Mutations in a minibinder against a NIPSNAP domain-containing protein

Target, a NIPSNAP domain-containing protein from Pseudomonadota (possibly a single domain of it): MLLDVRTYTARPGTLKKHLALYEEYGFDIQRKHLGEPLAYLVAESGKLNCYTHIWVYQDAADRSERRNNLQADPAWAVYLEKSANAAYLVSQENQLMTPAKFAPLK

Starting minibinder: SRYPFDLSEEELAMAALRFLRRRNAGEDVSGEAPSEDMSEEEAALNRYFQGMTTEELLRILAKAF

Co-folded model of the target and the binder:
């Protein structure tokens, strides 16, 4: 199991607008190619105006194949250009992680 | 210069996203020298992206997003 843990930060006051744009144009397309996300989380306190979403893969080869399929989908390109033009996002990070042996997630 | 070779894939994607927005808005992205409103790094990135089509820019975004 390989987890891609992604955290995106939006300009203050724009996170809800970004999530609405993503829900309308990006989420179904991303889910079509990557499967159901493990979690999709909005910051409640601490570092605000950010959200974290987590995608599950078998391994690095599985991640590469599914992301290549996503990248080839014209509907994903449409979402990315709309996101660029809206300019809500100010940063993006990801970290590839695996569960610890003692963790309940497998 | 070795820009963007010194940037992470995520940093390069964010720079491409900002460049694409500015070009689509009709702003001047000609790759001019640094100014009060543009750092040397931003000017270099504008010059790097200047020759790219929208499709090429979107491929850079897609690698990170």
């Amino acid at each position: 199991m390989l987890l891609d843990v992604r955290t995106y930060t939006a300009r203050p006051g724009t996170l809800k607008k970004h999530l609405a744009l993503y829900e309308e144009y990006g989420f179904d397309i991303q889910r079509k190619h990557l499967g159901e996300p493990l979690a999709y989380l909005v910051a409640e306190s601490g570092k605000l105006n950010c959200y974290t979403h987590i995608w599950v893969y078998q391994d690095a080869a599985d991640r590469s194949e599914r992301r290549n399929n996503l990248q080839a989908d014209p509907a994903w390109a449409v979402y990315l250009e709309k996101s660029a033009n809206a300019a809500y996002l100010v940063s993006q990070e990801n970290q590839l992680m695996t569960p610890a042996k003692f963790a309940p997630l497998k | 210069s070795r820009y963007p070779f010194d940037l992470s894939e995520e940093e390069l994607a964010m720079a491409a996203l900002r460049f694409l927005r500015r070009r689509n808005a009709g702003e001047d992205v000609s790759g001019e020298a640094p100014s009060e409103d543009m750092s040397e790094e931003e000017a270099a990135l504008n010059r790097y992206f200047q020759g790219m089509t929208t499709e090429e820019l979107l491929r850079i975004l897609a690698k990170a997003f």

All structures and binding effects described here were computed and would need to be confirmed by experiment.

1. The mutation of L to M at position 61, in binder helix 3, gave a better predicted binder than the starting design. Both side chains rested against target L80, so the contacts did not explain the gain, although flexible methionine may have fitted that surface more comfortably. M61 was carried forward.

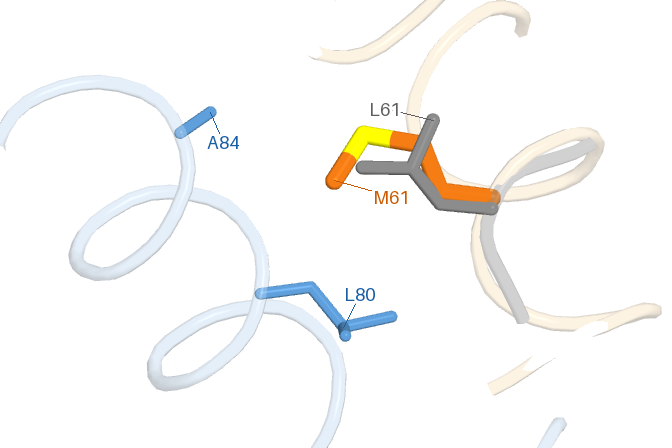
L to M at position 61 with target L80 and A84, showing the old side chain in gray, the new one in orange and target residues in blue. Only one of the repeated predictions is pictured each time, with dashes for its possible hydrogen bonds; the text follows the consensus of the predictions, so the two can differ.

2. With M to T at position 14, in helix 1, the design ranked far lower than the best design so far. Methionine had lain across target L89, V90, S91 and Q92, whereas the threonine design could not be placed reliably on the target. A short, polar side chain was probably unable to cover this stretch, and M14 was retained.

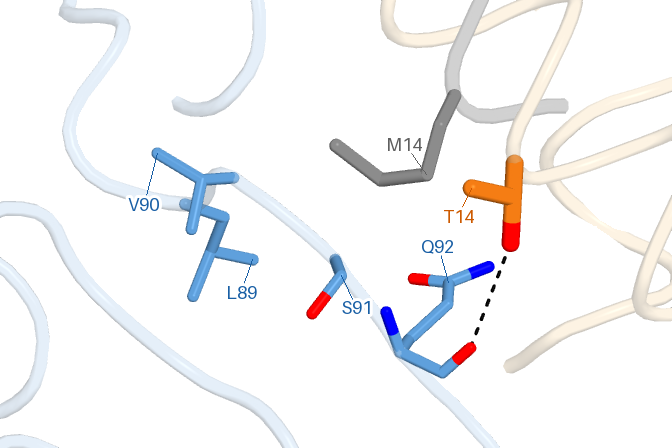
M to T at position 14, with target L89, V90, S91 and Q92.

3. Changing L to I at position 17, in helix 1, was predicted to be harmful and was not kept. Leucine had touched target A84, but isoleucine yielded no dependable model of the complex. Because the two are equal in size, the likely cause was shape: isoleucine branches next to the backbone, which suits a helix less well.

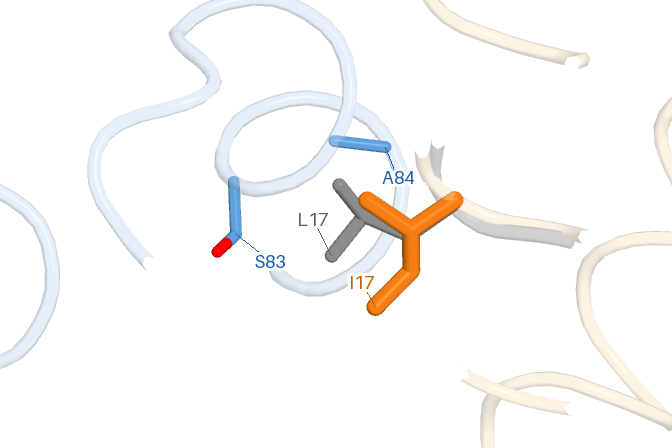
L to I at position 17, with target S83 and A84.

4. The mutation of A to W at position 62, in helix 3, produced a much poorer predicted binder. Alanine had sat against target Q71 and hydrogen-bonded to it through the backbone. With tryptophan the binding arrangement was uncertain, perhaps because its bulky rings could not fit where the chains approached so closely. A62 stayed.

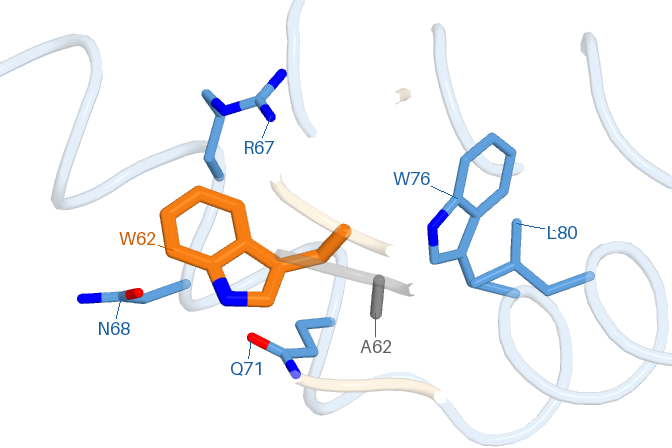
A to W at position 62, with target R67, N68, Q71, W76 and L80.

5. After a change of L to M at position 17, the modelled interaction got stronger. Methionine preserved leucine's contact with target A84 and also reached S83, suggesting that a longer, unbranched side chain could lie along more of the target helix. M17 joined M61 in the best design so far.

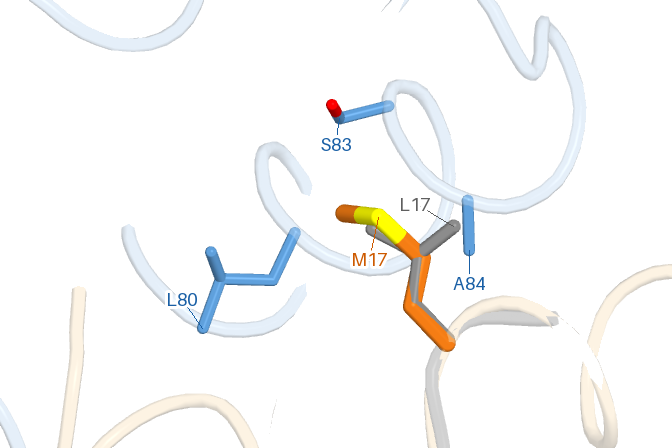
L to M at position 17, with target L80, S83 and A84.

6. The design with A to L at position 62 ranked far lower and was set aside. Leucine maintained the contacts with target Q71 and added W76, A77 and L80. Elsewhere, binder E10 gained a backbone hydrogen bond to target Q92, while binder N24 lost its bond to target E81. The extra bulk may have shifted the binder enough to outweigh the added packing.

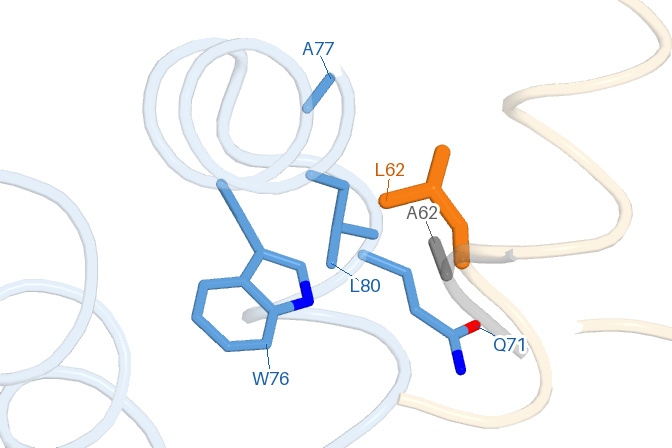
A to L at position 62, with target Q71, W76, A77 and L80.

7. Mutating T to D at position 54, in helix 3, left the modelled interaction about the same. Threonine had only grazed target E81, and aspartate put a like charge near it. Binder E10 gained contacts with target Q92 and N94, and binder R18 bonded to the backbone of target V90, but hydrogen bonds from binder N24 to target E81 and binder A62 to target Q71 disappeared. These effects may have cancelled out, and T54 was retained.

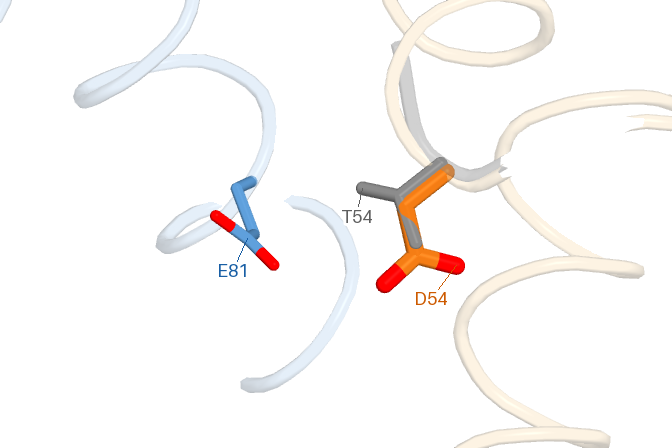
T to D at position 54, with target E81.

8. A change of M to V at position 17 gave a poorer predicted binder, so methionine stayed. Valine touched target A84 but no longer S83, although binder F65 gained a backbone hydrogen bond to target Y8. Together with the isoleucine design, this suggested that side chains branching next to the backbone fitted poorly here.

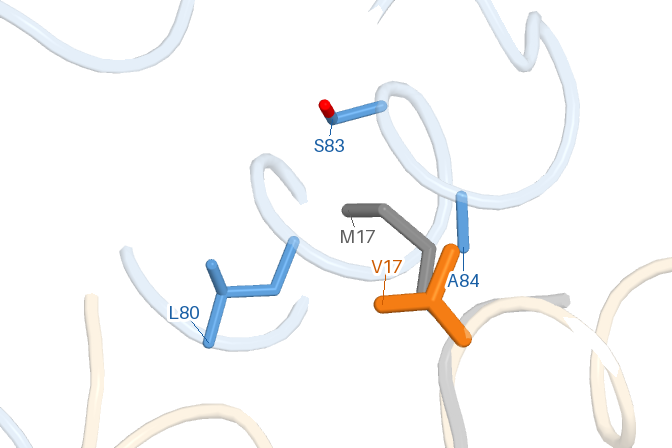
M to V at position 17, with target L80, S83 and A84.

9. The mutation of E to H at position 10, in helix 1, was predicted to be helpful. Glutamate had simply leaned on target Q92, whereas histidine lay against Q92, E93 and N94 and hydrogen-bonded to Q92 and N94. Its flat, polar ring probably suited this strand, and removing a negative charge near target E93 may also have helped. Binder L58 also gained contact with target A77, and binder F65 a backbone bond to target Y8. H10 was carried forward.

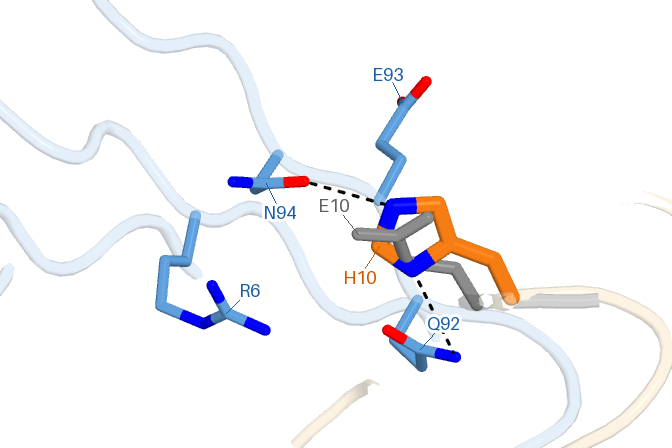
E to H at position 10, with target R6, Q92, E93 and N94.

10. With L to A at position 45, in helix 2, the design ranked higher and became the best design so far. Neither residue touched the target consistently, so the contacts offered no explanation. An indirect effect on the binder's own fold was possible.

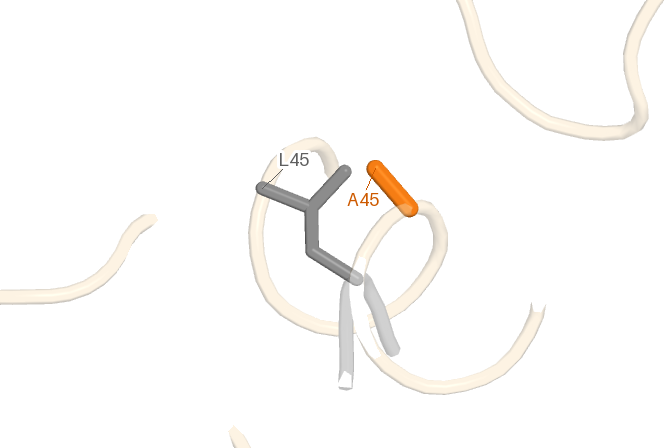
L to A at position 45, with no target residue near enough to be drawn.

11. Changing L to M at position 58, in helix 3, made the modelled interaction much weaker. Leucine had covered target A77, L80 and E81, while methionine met only A77 and E81. Leucine's branched tip appeared to supply important hydrophobic contact with target L80, and L58 was retained.

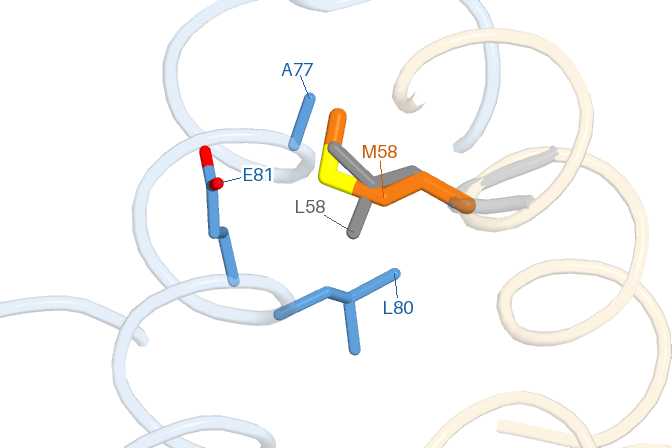
L to M at position 58, with target A77, L80 and E81.

12. The mutation of R to K at position 21, in helix 1, was predicted to be harmless but brought no advantage, so arginine stayed. Lysine preserved the contacts with target A84 and N85 and added A87. Either long, positively charged side chain seemed able to span the end of this target helix.

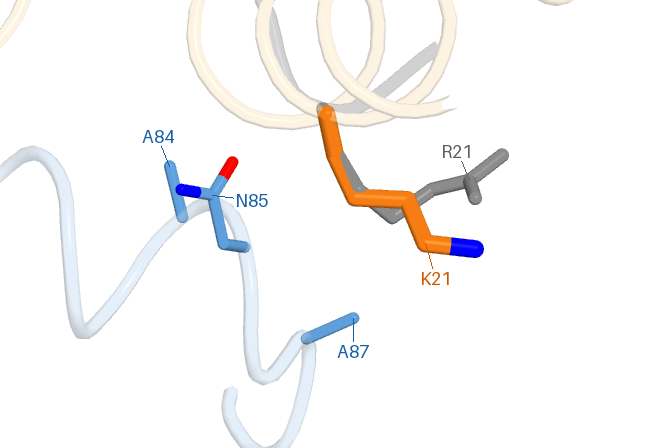
R to K at position 21, with target A84, N85 and A87.

13. The design with A to H at position 13, in helix 1, was a much poorer predicted binder and was dropped. Alanine had scarcely reached target Q92, whereas histidine pressed against it and formed a hydrogen bond. Binder H10, A64 and F65 gained contacts too, but binder M14 lost target Q92, and F65 lost target L89 and Q92. The larger residue may have displaced more valuable packing by its neighbours.

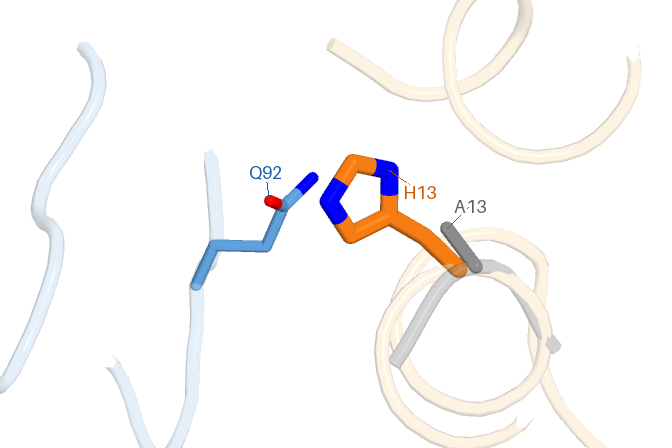
A to H at position 13, with target Q92.

14. Mutating R to I at position 21 was predicted to be very harmful, and the change was not kept. Isoleucine still touched target A84 but exchanged N85 for A87. Binder H10 gained a backbone bond to target Q92, yet binder M14 and M17 lost target L89 and S83, respectively, and binder N24 lost its bond to target E81. Unlike lysine, this shorter, branched residue may have unsettled the seating of helix 1.

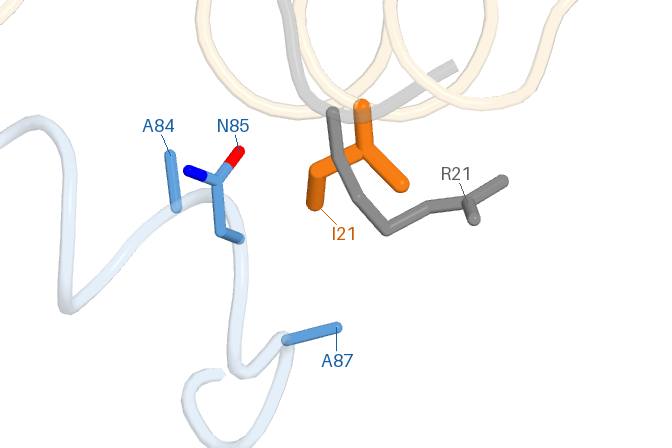
R to I at position 21, with target A84, N85 and A87.

15. With M to F at position 17, the design ranked about level with the best design so far, and M17 remained. Phenylalanine extended beyond target S83 and A84 to A87 and L89, and binder H10 and R21 also gained contacts. However, binder M14 and F65 both lost target L89, so the ring may have mostly taken over packing that already existed.

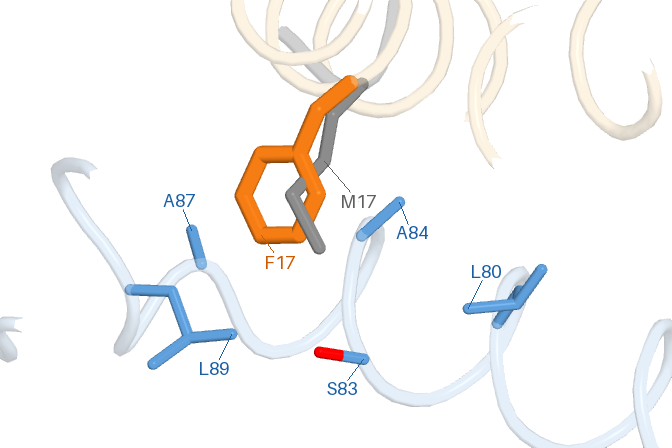
M to F at position 17, with target L80, S83, A84, A87 and L89.

16. The mutation of A to L at position 62, now in a binder carrying H10 and A45, weakened the modelled interaction and was not adopted. Leucine kept the contacts with target Q71 and added W76 and L80, while binder R21 reached target A87. Binder H10, however, lost its hydrogen bond to target Q92, and binder L58 lost target A77. Bulk here again seemed to disturb contacts elsewhere.

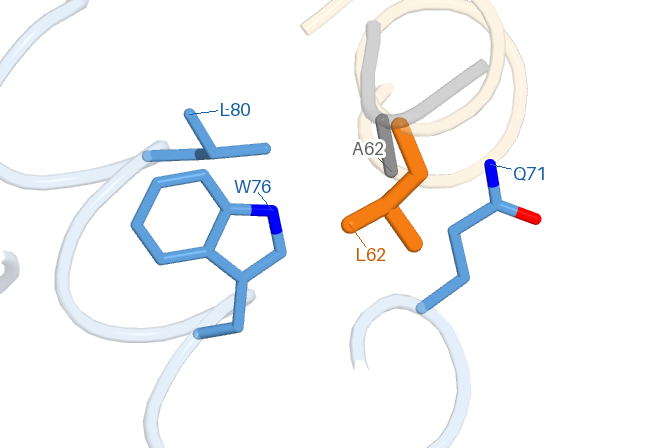
A to L at position 62, with target Q71, W76 and L80.

The best design overall combined E to H at position 10, L to M at position 17, L to A at position 45 and L to M at position 61. It ranked far higher than the starting design, and its interface was predicted with confidence.

Final minibinder: SRYPFDLSEHELAMAAMRFLRRRNAGEDVSGEAPSEDMSEEEAAANRYFQGMTTEELLRIMAKAF

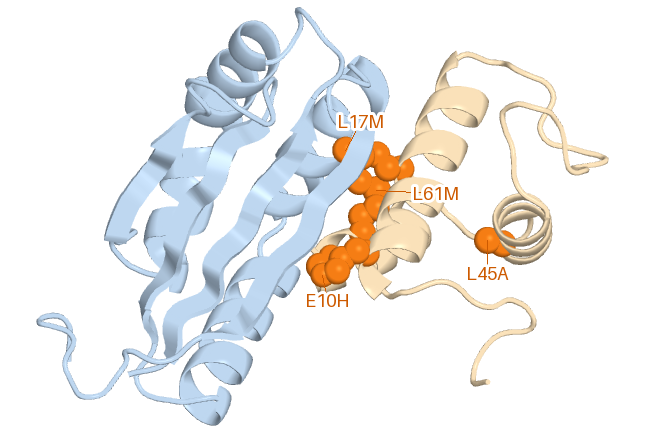
The final complex, with the target in pale blue, the binder in pale orange and side chains that differ from the start as orange spheres.

The predictions favored a binder that engaged this target through helices 1 and 3. Against target residues L89 to N94, they favored a hydrogen-bonding histidine at binder position 10 and a long, hydrophobic methionine at 14. Against target S83 to N85, they favored methionine or phenylalanine at 17 and arginine or lysine at 21. Target L80 was best served by leucine at 58 and methionine at 61, and alanine was preferred at 45, away from the interface. Other contacts were present but not tested by mutation: binder N24 hydrogen-bonded to target E81 and N85, the backbone of binder residues 63 to 65 bonded to target R6 and R67, and binder F65 nestled among target Y8, L80, L89 and Q92.

The predictions disfavored the residues branched next to the backbone that were tried at binder positions 14, 17 and 21, as well as methionine at 58. They also disfavored bulky replacements for the alanines at 13 and 62, even when the larger side chain touched more of the target.